The target was a C2 domain-containing protein from Streptomyces, and the sequence used may be one domain of it: MTTGKYRHAIVGIAALLCCAAASPHPSPVNAHTKAVPNLRVTVVGARNLHHEDGLLGKNDPFAVVSVGAQRHRTKTVREAGSAVTWNETFTFTAQSAENDLRLQVLDEDLLKNDLIGQARIPVQDILIGETRESWYSVGEGPKARGEVLLKITGEP

The starting binder, a minibinder of 88 residues, was the first template: SAEEFPETDALFQRMKAIYDAGEYLQDWDADPAFLEARRQRIRAHVERMSDGEVLYLRRRLREAGIETIVAGMFLEALEEKMRRRGLQ

Backbone model:
Amino acid sequence: MTTGKYRHAIVGIAALLCCAAASPHPSPVNAHTKAVPNLRVTVVGARNLHHEDGLLGKNDPFAVVSVGAQRHRTKTVREAGSAVTWNETFTFTAQSAENDLRLQVLDEDLLKNDLIGQARIPVQDILIGETRESWYSVGEGPKARGEVLLKITGEP
Amino acid sequence: SAEEFPETDALFQRMKAIYDAGEYLQDWDADPAFLEARRQRIRAHVERMSDGEVLYLRRRLREAGIETIVAGMFLEALEEKMRRRGLQ
């Protein structure tokens, strides 16, 4: 009773029918062994970013994307308004199904960086060759608002 | 003097306030890639400073003994510019 591999019921019509009828229940998927594919992440841009200052106090935003200890940042766009374009692509080697893609948007200042907003994006179910393109809200921090457009592709 | 270089003195006062508050290191600021981006921004800022501002800020930082990564980056850039400009 050990291998409930869906069979293999052979596509030959009679063979398929006889094997499929005997197909056991699928073996339980060992959840801790399911690997997340490698990821290719394009940080396209942001919109509706927090912007309290007047025209002279525009932000200098950059984005950070990370999976576990792997961390990448975009270039900083100087004096952006509430919208910005980066169009930067990063790759991640997947190690564990428990890692989310973490997205942060920061305002670069001369002396320190300030968090504008952040999000955690589940990626453990992405398939090789699948691309997800969506606006992700970064509005879950204090004073945080805005969305970031990401393209996330699963890779071998 | 602060009256002579009010914007540069304000910059020094910001560095001192960050140091006094213990806010000079954060997770993303400690990453080497982020540190290099900051060093380059500080160098660009120092390149835009006048000779008088350079001398003033360097003196204030040396006198205050602020031993942060950012203050170190400023001192490095200021002293490099002083060497290039023949300043003392």
């Amino acid at each position: 009773m050990t291998t409930g591999k869906y069979r293999h019921a052979i596509v030959g019509i009679a063979a398929l029918l006889c094997c499929a009828a005997a197909s056991p229940h699928p073996s339980p998927v060992n959840a801790h062994t399911k690997a997340v594919p490698n990821l290719r992440v394009t940080v396209v841009g942001a919109r509706n970013l927090h912007h309290e200052d007047g025209l002279l106090g525009k932000n200098d935003p950059f984005a950070v994307v990370s999976v576990g200890a792997q961390r990448h940042r975009t270039k900083t766009v100087r004096e952006a308004g509430s919208a910005v374009t980066w169009n930067e692509t990063f790759t991640f080697t997947a190690q564990s199904a428990e890692n989310d893609l973490r997205l942060q948007v920061l305002d670069e200042d001369l002396l320190k960086n300030d968090l504008i907003g952040q999000a955690r994006i589940p990626v453990q179910d992405i398939l090789i060759g699948e691309t997800r393109e969506s606006w992700y809200s970064v509005g879950e921090g204090p004073k945080a608002r805005g969305e970031v457009l990401l393209k996330i592709t699963g890779e071998p | 003097s602060a009256e002579e270089f009010p914007e540069t003195d304000a910059l020094f006062q910001r560095m001192k306030a960050i140091y006094d508050a213990g806010e000079y290191l954060q997770d993303w600021d400690a990453d080497p890639a982020f540190l290099e981006a900051r060093r380059q921004r500080i160098r660009a800022h120092v390149e835009r400073m006048s000779d008088g501002e350079v001398l003033y800020l360097r003196r204030r930082l040396r006198e205050a003994g602020i031993e942060t990564i950012v203050a170190g980056m400023f001192l490095e850039a200021l002293e490099e510019k002083m060497r290039r400009r023949g300043l003392q």

The structures and binding effects described here were all computed, not measured, and only experiments could confirm them.

The first step made three edits to the binder: Arg14→Met in helix 1, Asp31→Glu in the loop that follows, and Arg38→Glu in helix 2. Together they were predicted to be strongly deleterious, so the template stayed as it was. In the template, Arg14 formed a salt bridge with the target's Asp109, Asp31 formed one with Arg71, and Arg38 hydrogen-bonded to the backbone of Asp109 and Leu110 and to Asn113. The prediction gave no trustworthy placement for the edited binder, so its new contacts can't be read. One likely factor is charge: Glu38 would put a negative group near the target's Asp109, where a positive one had been. The three edits were not separated, however.

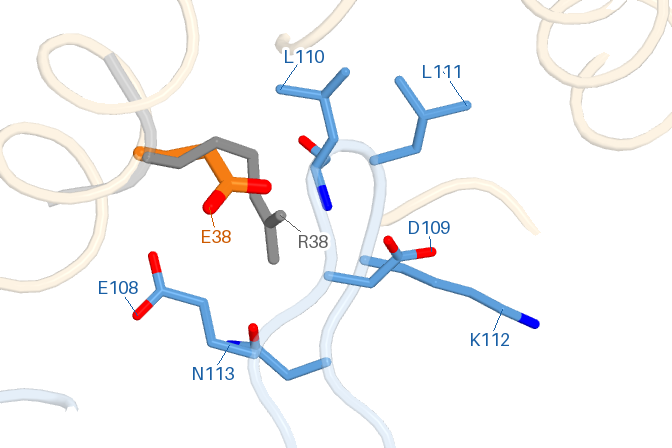
Arg38→Glu laid onto the earlier design's pose, with the old side chain in gray, the new one in orange and target residues including Asp109, Leu110, Lys112 and Asn113 in blue. The close-ups each come from a single predicted structure, whose polar contacts are dashed; only those that persist from model to model count as bonds in the text.

The next step paired Arg14→Ser in helix 1 with Ile42→Leu in helix 2. This pair was predicted to be beneficial, and both edits were carried into the template. Arg14 gave up its salt bridge with the target's Asp109, and Ser14 kept only a slight touch on Leu111. Leu42, meanwhile, packed against Leu110, which Ile42 had hardly reached. The better hydrophobic contact at 42 may have outweighed the lost salt bridge, though neither edit was tried alone.

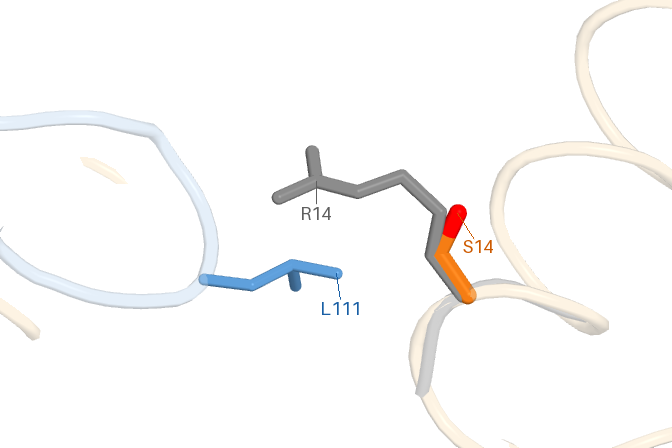
Arg14→Ser, with the old binder laid onto the new pose and the target's Leu111 shown.

Then came Ile18→Gln, in helix 1, and Ala30→Val, in the loop between helices 1 and 2. The combination scored below the template and was dropped. Ile18 had packed on the target's Leu111; Gln18 made only marginal contact with Leu111 and Lys112. Residue 30 touched nothing on the target before or after. The pose also shifted, and the binder's Arg41 no longer packed on Arg78. A polar side chain is probably a poorer partner for a leucine, but the shift and the second edit leave that open.

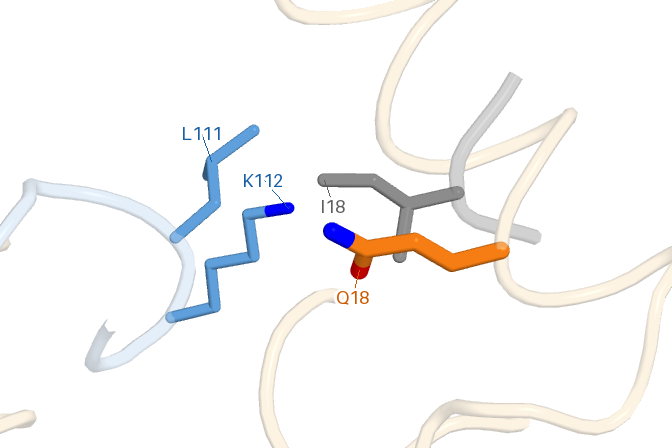
Ile18→Gln beside the target's Leu111 and Lys112.

Staying in helix 1, the following step made Met15→Ala, together with Gly72→Pro in helix 4. Its predicted score fell far below the template's, and the template was kept. Met15 had packed on the target's Leu111, while Ala15 scarcely met it. Residue 72 had no steady target contact in either version. The pose moved as well: Asp31 lost its salt bridge with Arg71, and Phe34 lost its packing on Val64. Alanine's small size may explain the weaker contact at 15, but the proline could equally have contributed to the wider disruption.

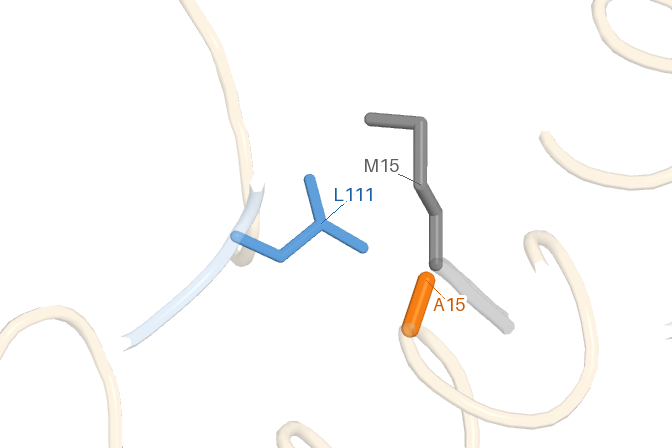
Met15→Ala beside the target's Leu111.

Two aromatic edits came next: Trp28→Tyr in the loop and His45→Tyr in helix 2. This pair was predicted to be deleterious, and neither edit was retained. The contacts offer little explanation. Residue 28 packed on the target's Leu106 before and after, and residue 45 likewise kept its packing on Leu110. The pose shifted, but nothing in the contacts shows why that should have cost anything.

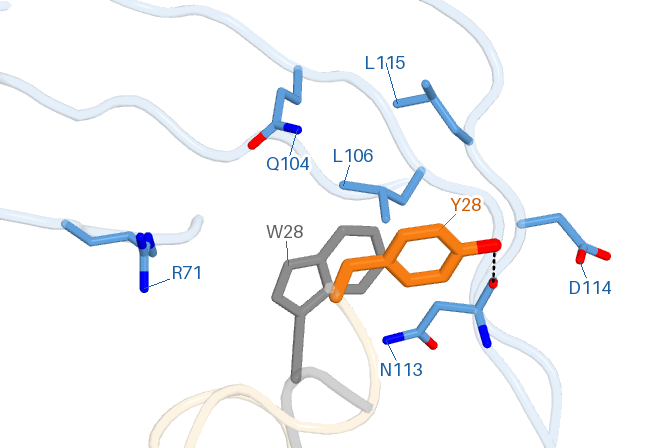
Trp28→Tyr, with target residues including Arg71, Leu106 and Asn113.

Trp28→Tyr returned in the next step, this time with two loop neighbors, Asp29→Glu and Asp31→Glu. The trio scored above the template in the predictions and became part of it. Tyr28 now packed on the target's Arg71 instead of Leu106. Glu29 formed a hydrogen bond with Asn113, a contact Asp29 had lacked in the template, and Glu31 preserved the salt bridge with Arg71. Phe34 also gained packing on Arg71. Glutamate's extra length may have helped residue 29 reach its partner, but the gain belongs to the three edits jointly.

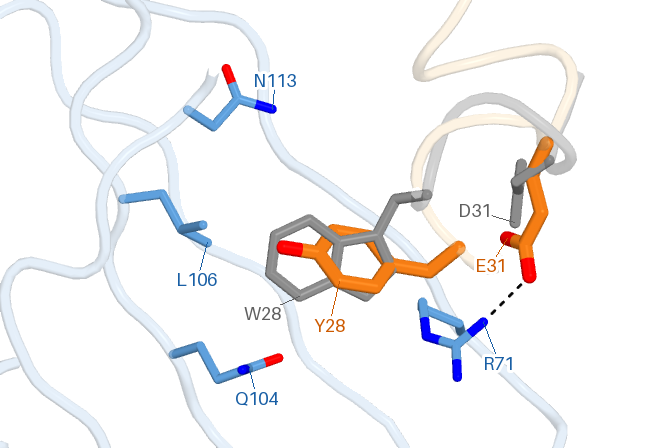
Trp28→Tyr and Asp31→Glu, with the target's Arg71, Gln104, Leu106 and Asn113.

With Tyr28 in the template, a further step tried Tyr28→Leu alongside Asp27→Thr, both in the loop. The result was predicted to be deleterious, and the template was unchanged. Leu28 only grazed the target's Arg71, on which Tyr28 had packed. Asp27 had brushed Ala9, and Thr27 lost even that. Losing the aromatic ring beside a positively charged arginine is a plausible reason, with the caveat that residue 27 changed too.

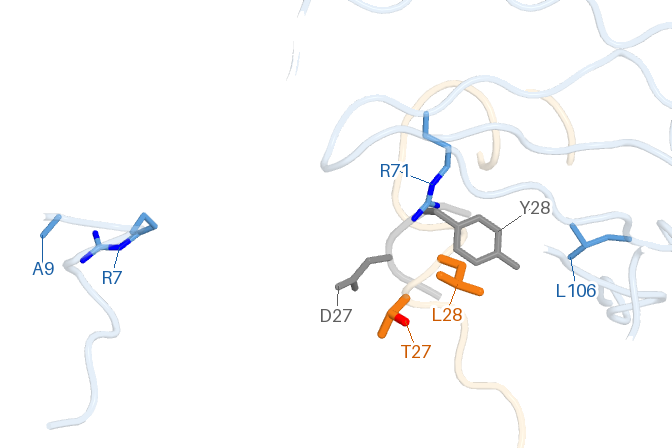
Tyr28→Leu and Asp27→Thr, with the target's Arg7, Ala9, Arg71 and Leu106.

Attention went back to helix 1 with Met15→Ile and Asp20→Glu, joined by Ala30→Gln in the loop. These edits were predicted to be beneficial as a set, and all three entered the template. Ile15 still packed on the target's Leu111, as Met15 had. Residues 20 and 30 made no steady target contact in either form. The pose shifted, and Arg41 lost its packing on Asp109. Ile15 kept a hydrophobic side chain against Leu111, which fits the result, but the contacts do not reveal where the improvement came from.

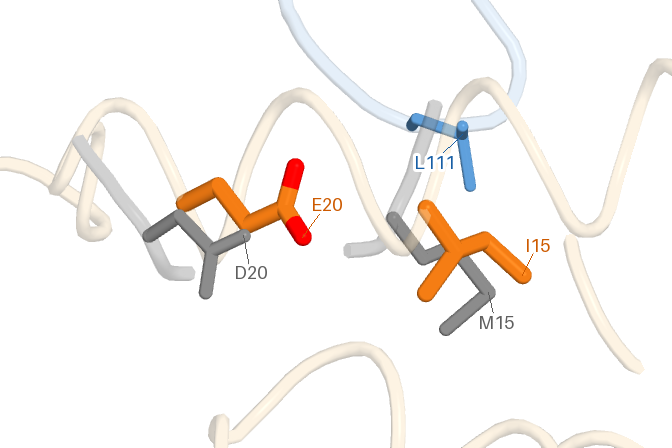
Met15→Ile and Asp20→Glu, with the target's Leu111.

Another step lengthened two acidic side chains, Asp9→Glu in helix 1 and Asp27→Glu in the loop. The prediction was neutral, about level with the template, and the edits were not adopted. Neither position had a steady target contact before or after. Both edits also preserved the negative charge, so a small effect is unsurprising.

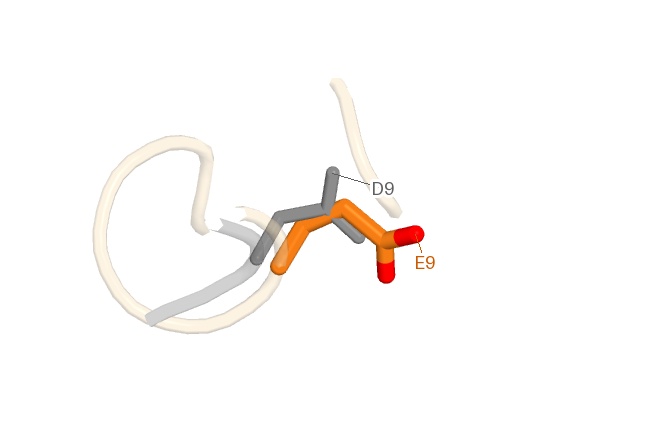
Asp9→Glu, with no target residue close enough to be drawn.

The step after that combined Arg38→Met in helix 2 with Phe74→His in helix 4. It was predicted to be strongly deleterious, and the template stood. Arg38 had been hydrogen-bonding to the backbone of the target's Asp109 and Leu110 and to Asn113, while Phe74 packed on Leu110 and Leu111. No reliable placement emerged for the edited pair. Methionine cannot replace arginine's charge or its hydrogen bonds, which may be part of the problem, but the share due to Phe74→His is unknown.

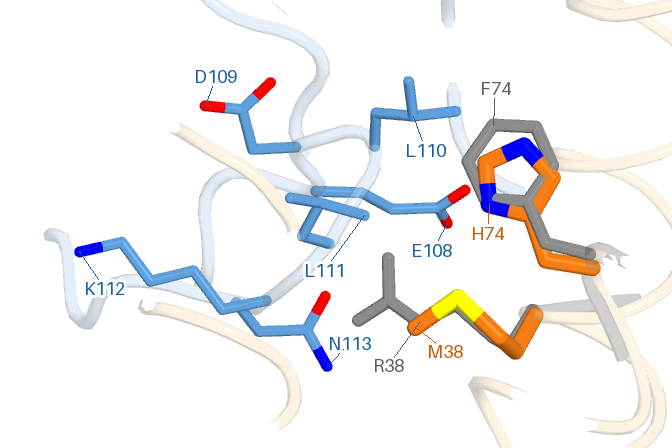
Arg38→Met and Phe74→His laid onto the earlier design's pose, with target residues including Asp109, Leu110, Leu111 and Asn113.

Next were Ser14→Val in helix 1 and Arg41→Lys in helix 2. The two scored below the template by prediction and were left out. Yet Val14 gained packing on the target's Leu111, and Lys41 kept the salt bridge with Asp60 while adding a hydrogen bond to the backbone of Glu108. What disappeared was Arg41's packing on Arg78. On balance, these contacts do not account for the drop.

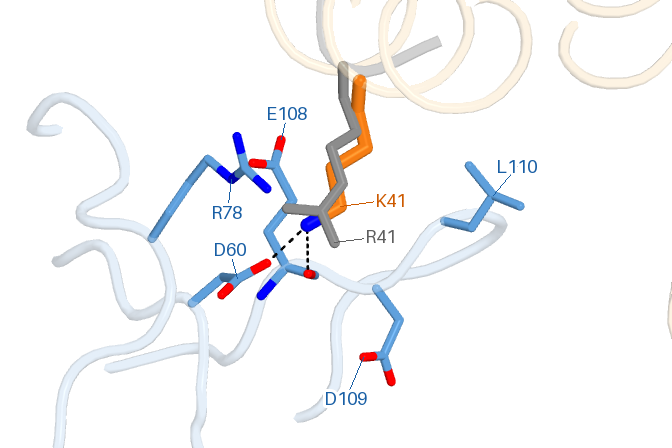
Arg41→Lys, with the target's Asp60, Arg78, Glu108, Asp109 and Leu110.

One step then put Ile18→Ser, in helix 1, together with Tyr28→Trp, in the loop. Its predicted score was on a par with the template's, so the template did not change. Ser18 lost the packing on the target's Leu111. Trp28 packed on both Arg71 and Leu106, where Tyr28 had met only Arg71, and Arg38 gained a hydrogen bond to the backbone of Lys112. Perhaps the larger aromatic surface at 28 offset the loss at 18; the pairing cannot settle it.

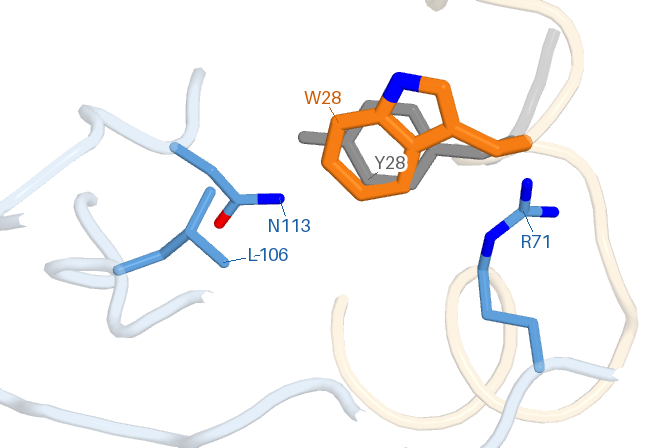
Tyr28→Trp, with the target's Arg71, Leu106 and Asn113.

Two phenylalanines were edited in the following step: Phe34→Tyr in helix 2 and Phe74→Ala in helix 4. The outcome was predicted to be strongly deleterious, and the template kept both phenylalanines. Phe34 had packed on the target's Phe62, Val64, Arg71 and Arg73, whereas Tyr34 held on to Arg73 alone. Ala74 lost all of Phe74's packing on Leu110 and Leu111. A few new contacts appeared elsewhere, but the lost hydrophobic contact probably mattered more. How the damage divides between the two positions is unresolved.

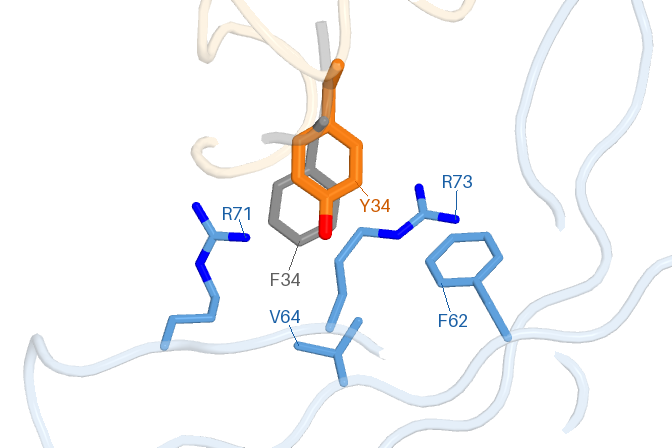
Phe34→Tyr, with the target's Phe62, Val64, Arg71 and Arg73.

Another hydrophobic pair followed, Ile15→Val in helix 1 and Leu42→Phe in helix 2. It was predicted to be deleterious and was set aside. Val15 still packed on the target's Leu111, and Phe42 reached both Leu110 and Leu111, where Leu42 had packed only on Leu110. In exchange, Phe74 lost its packing on Leu111. The bulkier ring at 42 may have crowded out Phe74's contact, though Ile15→Val remains a possible contributor.

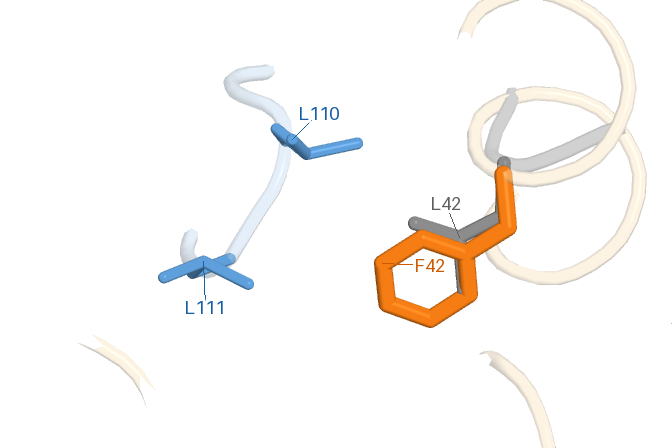
Leu42→Phe, with the target's Leu110 and Leu111.

The next step brought back Asp9→Glu in helix 1 and added Tyr24→Asp in the loop. This pair was predicted to be beneficial, and it replaced the template. Neither residue made steady contact with the target in either form, so the interface does not explain the gain. Asp9→Glu had been neutral alongside Asp27→Glu, which hints that Tyr24→Asp mattered more, but that edit was never tested by itself.

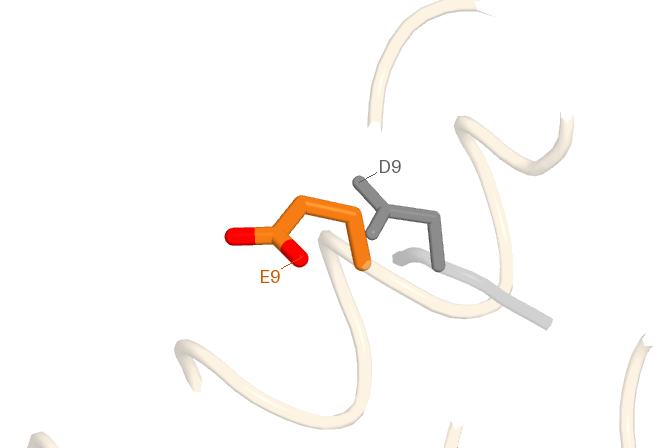
Asp9→Glu, with no target residue close enough to be drawn.

That was the last step, and its design was the overall best, predicted to be far better than the starting binder. Relative to the start it carried Asp9→Glu, Arg14→Ser, Met15→Ile, Asp20→Glu, Tyr24→Asp, Trp28→Tyr, Asp29→Glu, Ala30→Gln, Asp31→Glu and Ile42→Leu: SAEEFPETEALFQSIKAIYEAGEDLQDYEQEPAFLEARRQRLRAHVERMSDGEVLYLRRRLREAGIETIVAGMFLEALEEKMRRRGLQ

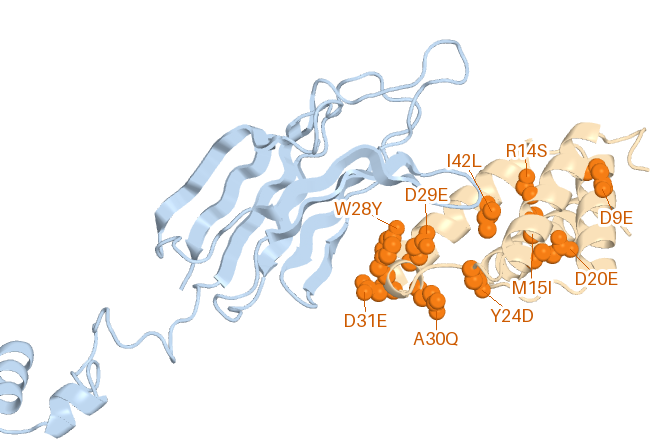
The whole final complex, with the target in pale blue, the binder in pale orange and the side chains that differ from the start as orange spheres.

What, then, do the predictions favor against this target? Its Leu110 and Leu111 want hydrophobic partners. In the best design these came from Leu11, Ile15, Ile18, Leu42 and Phe74, with His45 also packing there. At 15, isoleucine sat in an improved set, while alanine appeared in a much poorer one. Leucine at 42 looked a better fit than phenylalanine, and Phe74 was best left alone, always with the doubt that comes from paired edits. Position 18 seemed more forgiving, since serine came out neutral in company with Trp28.

Arg38 stood out among the polar contacts, hydrogen-bonding to the backbone of Asp109 and Leu110 and to Asn113. Both sets that replaced it, with glutamate or methionine, fared far worse. Arg41 paired with the target's Asp60, and the set containing lysine there scored lower. On the other side, the target's Arg71 suited an acidic residue at 31 and an aromatic one at 28, where tyrosine and tryptophan both appeared in sets that held up and leucine did not. Phe34 covered Phe62, Val64 and Arg73 as well, and the predictions favor keeping it.

The things to avoid are a negative charge at 38, small or polar replacements where the binder meets the two leucines, and extra bulk that displaces a neighbor's contact. Residues away from the interface deserve attention too: the last gain came from two of them, for reasons the contacts do not show.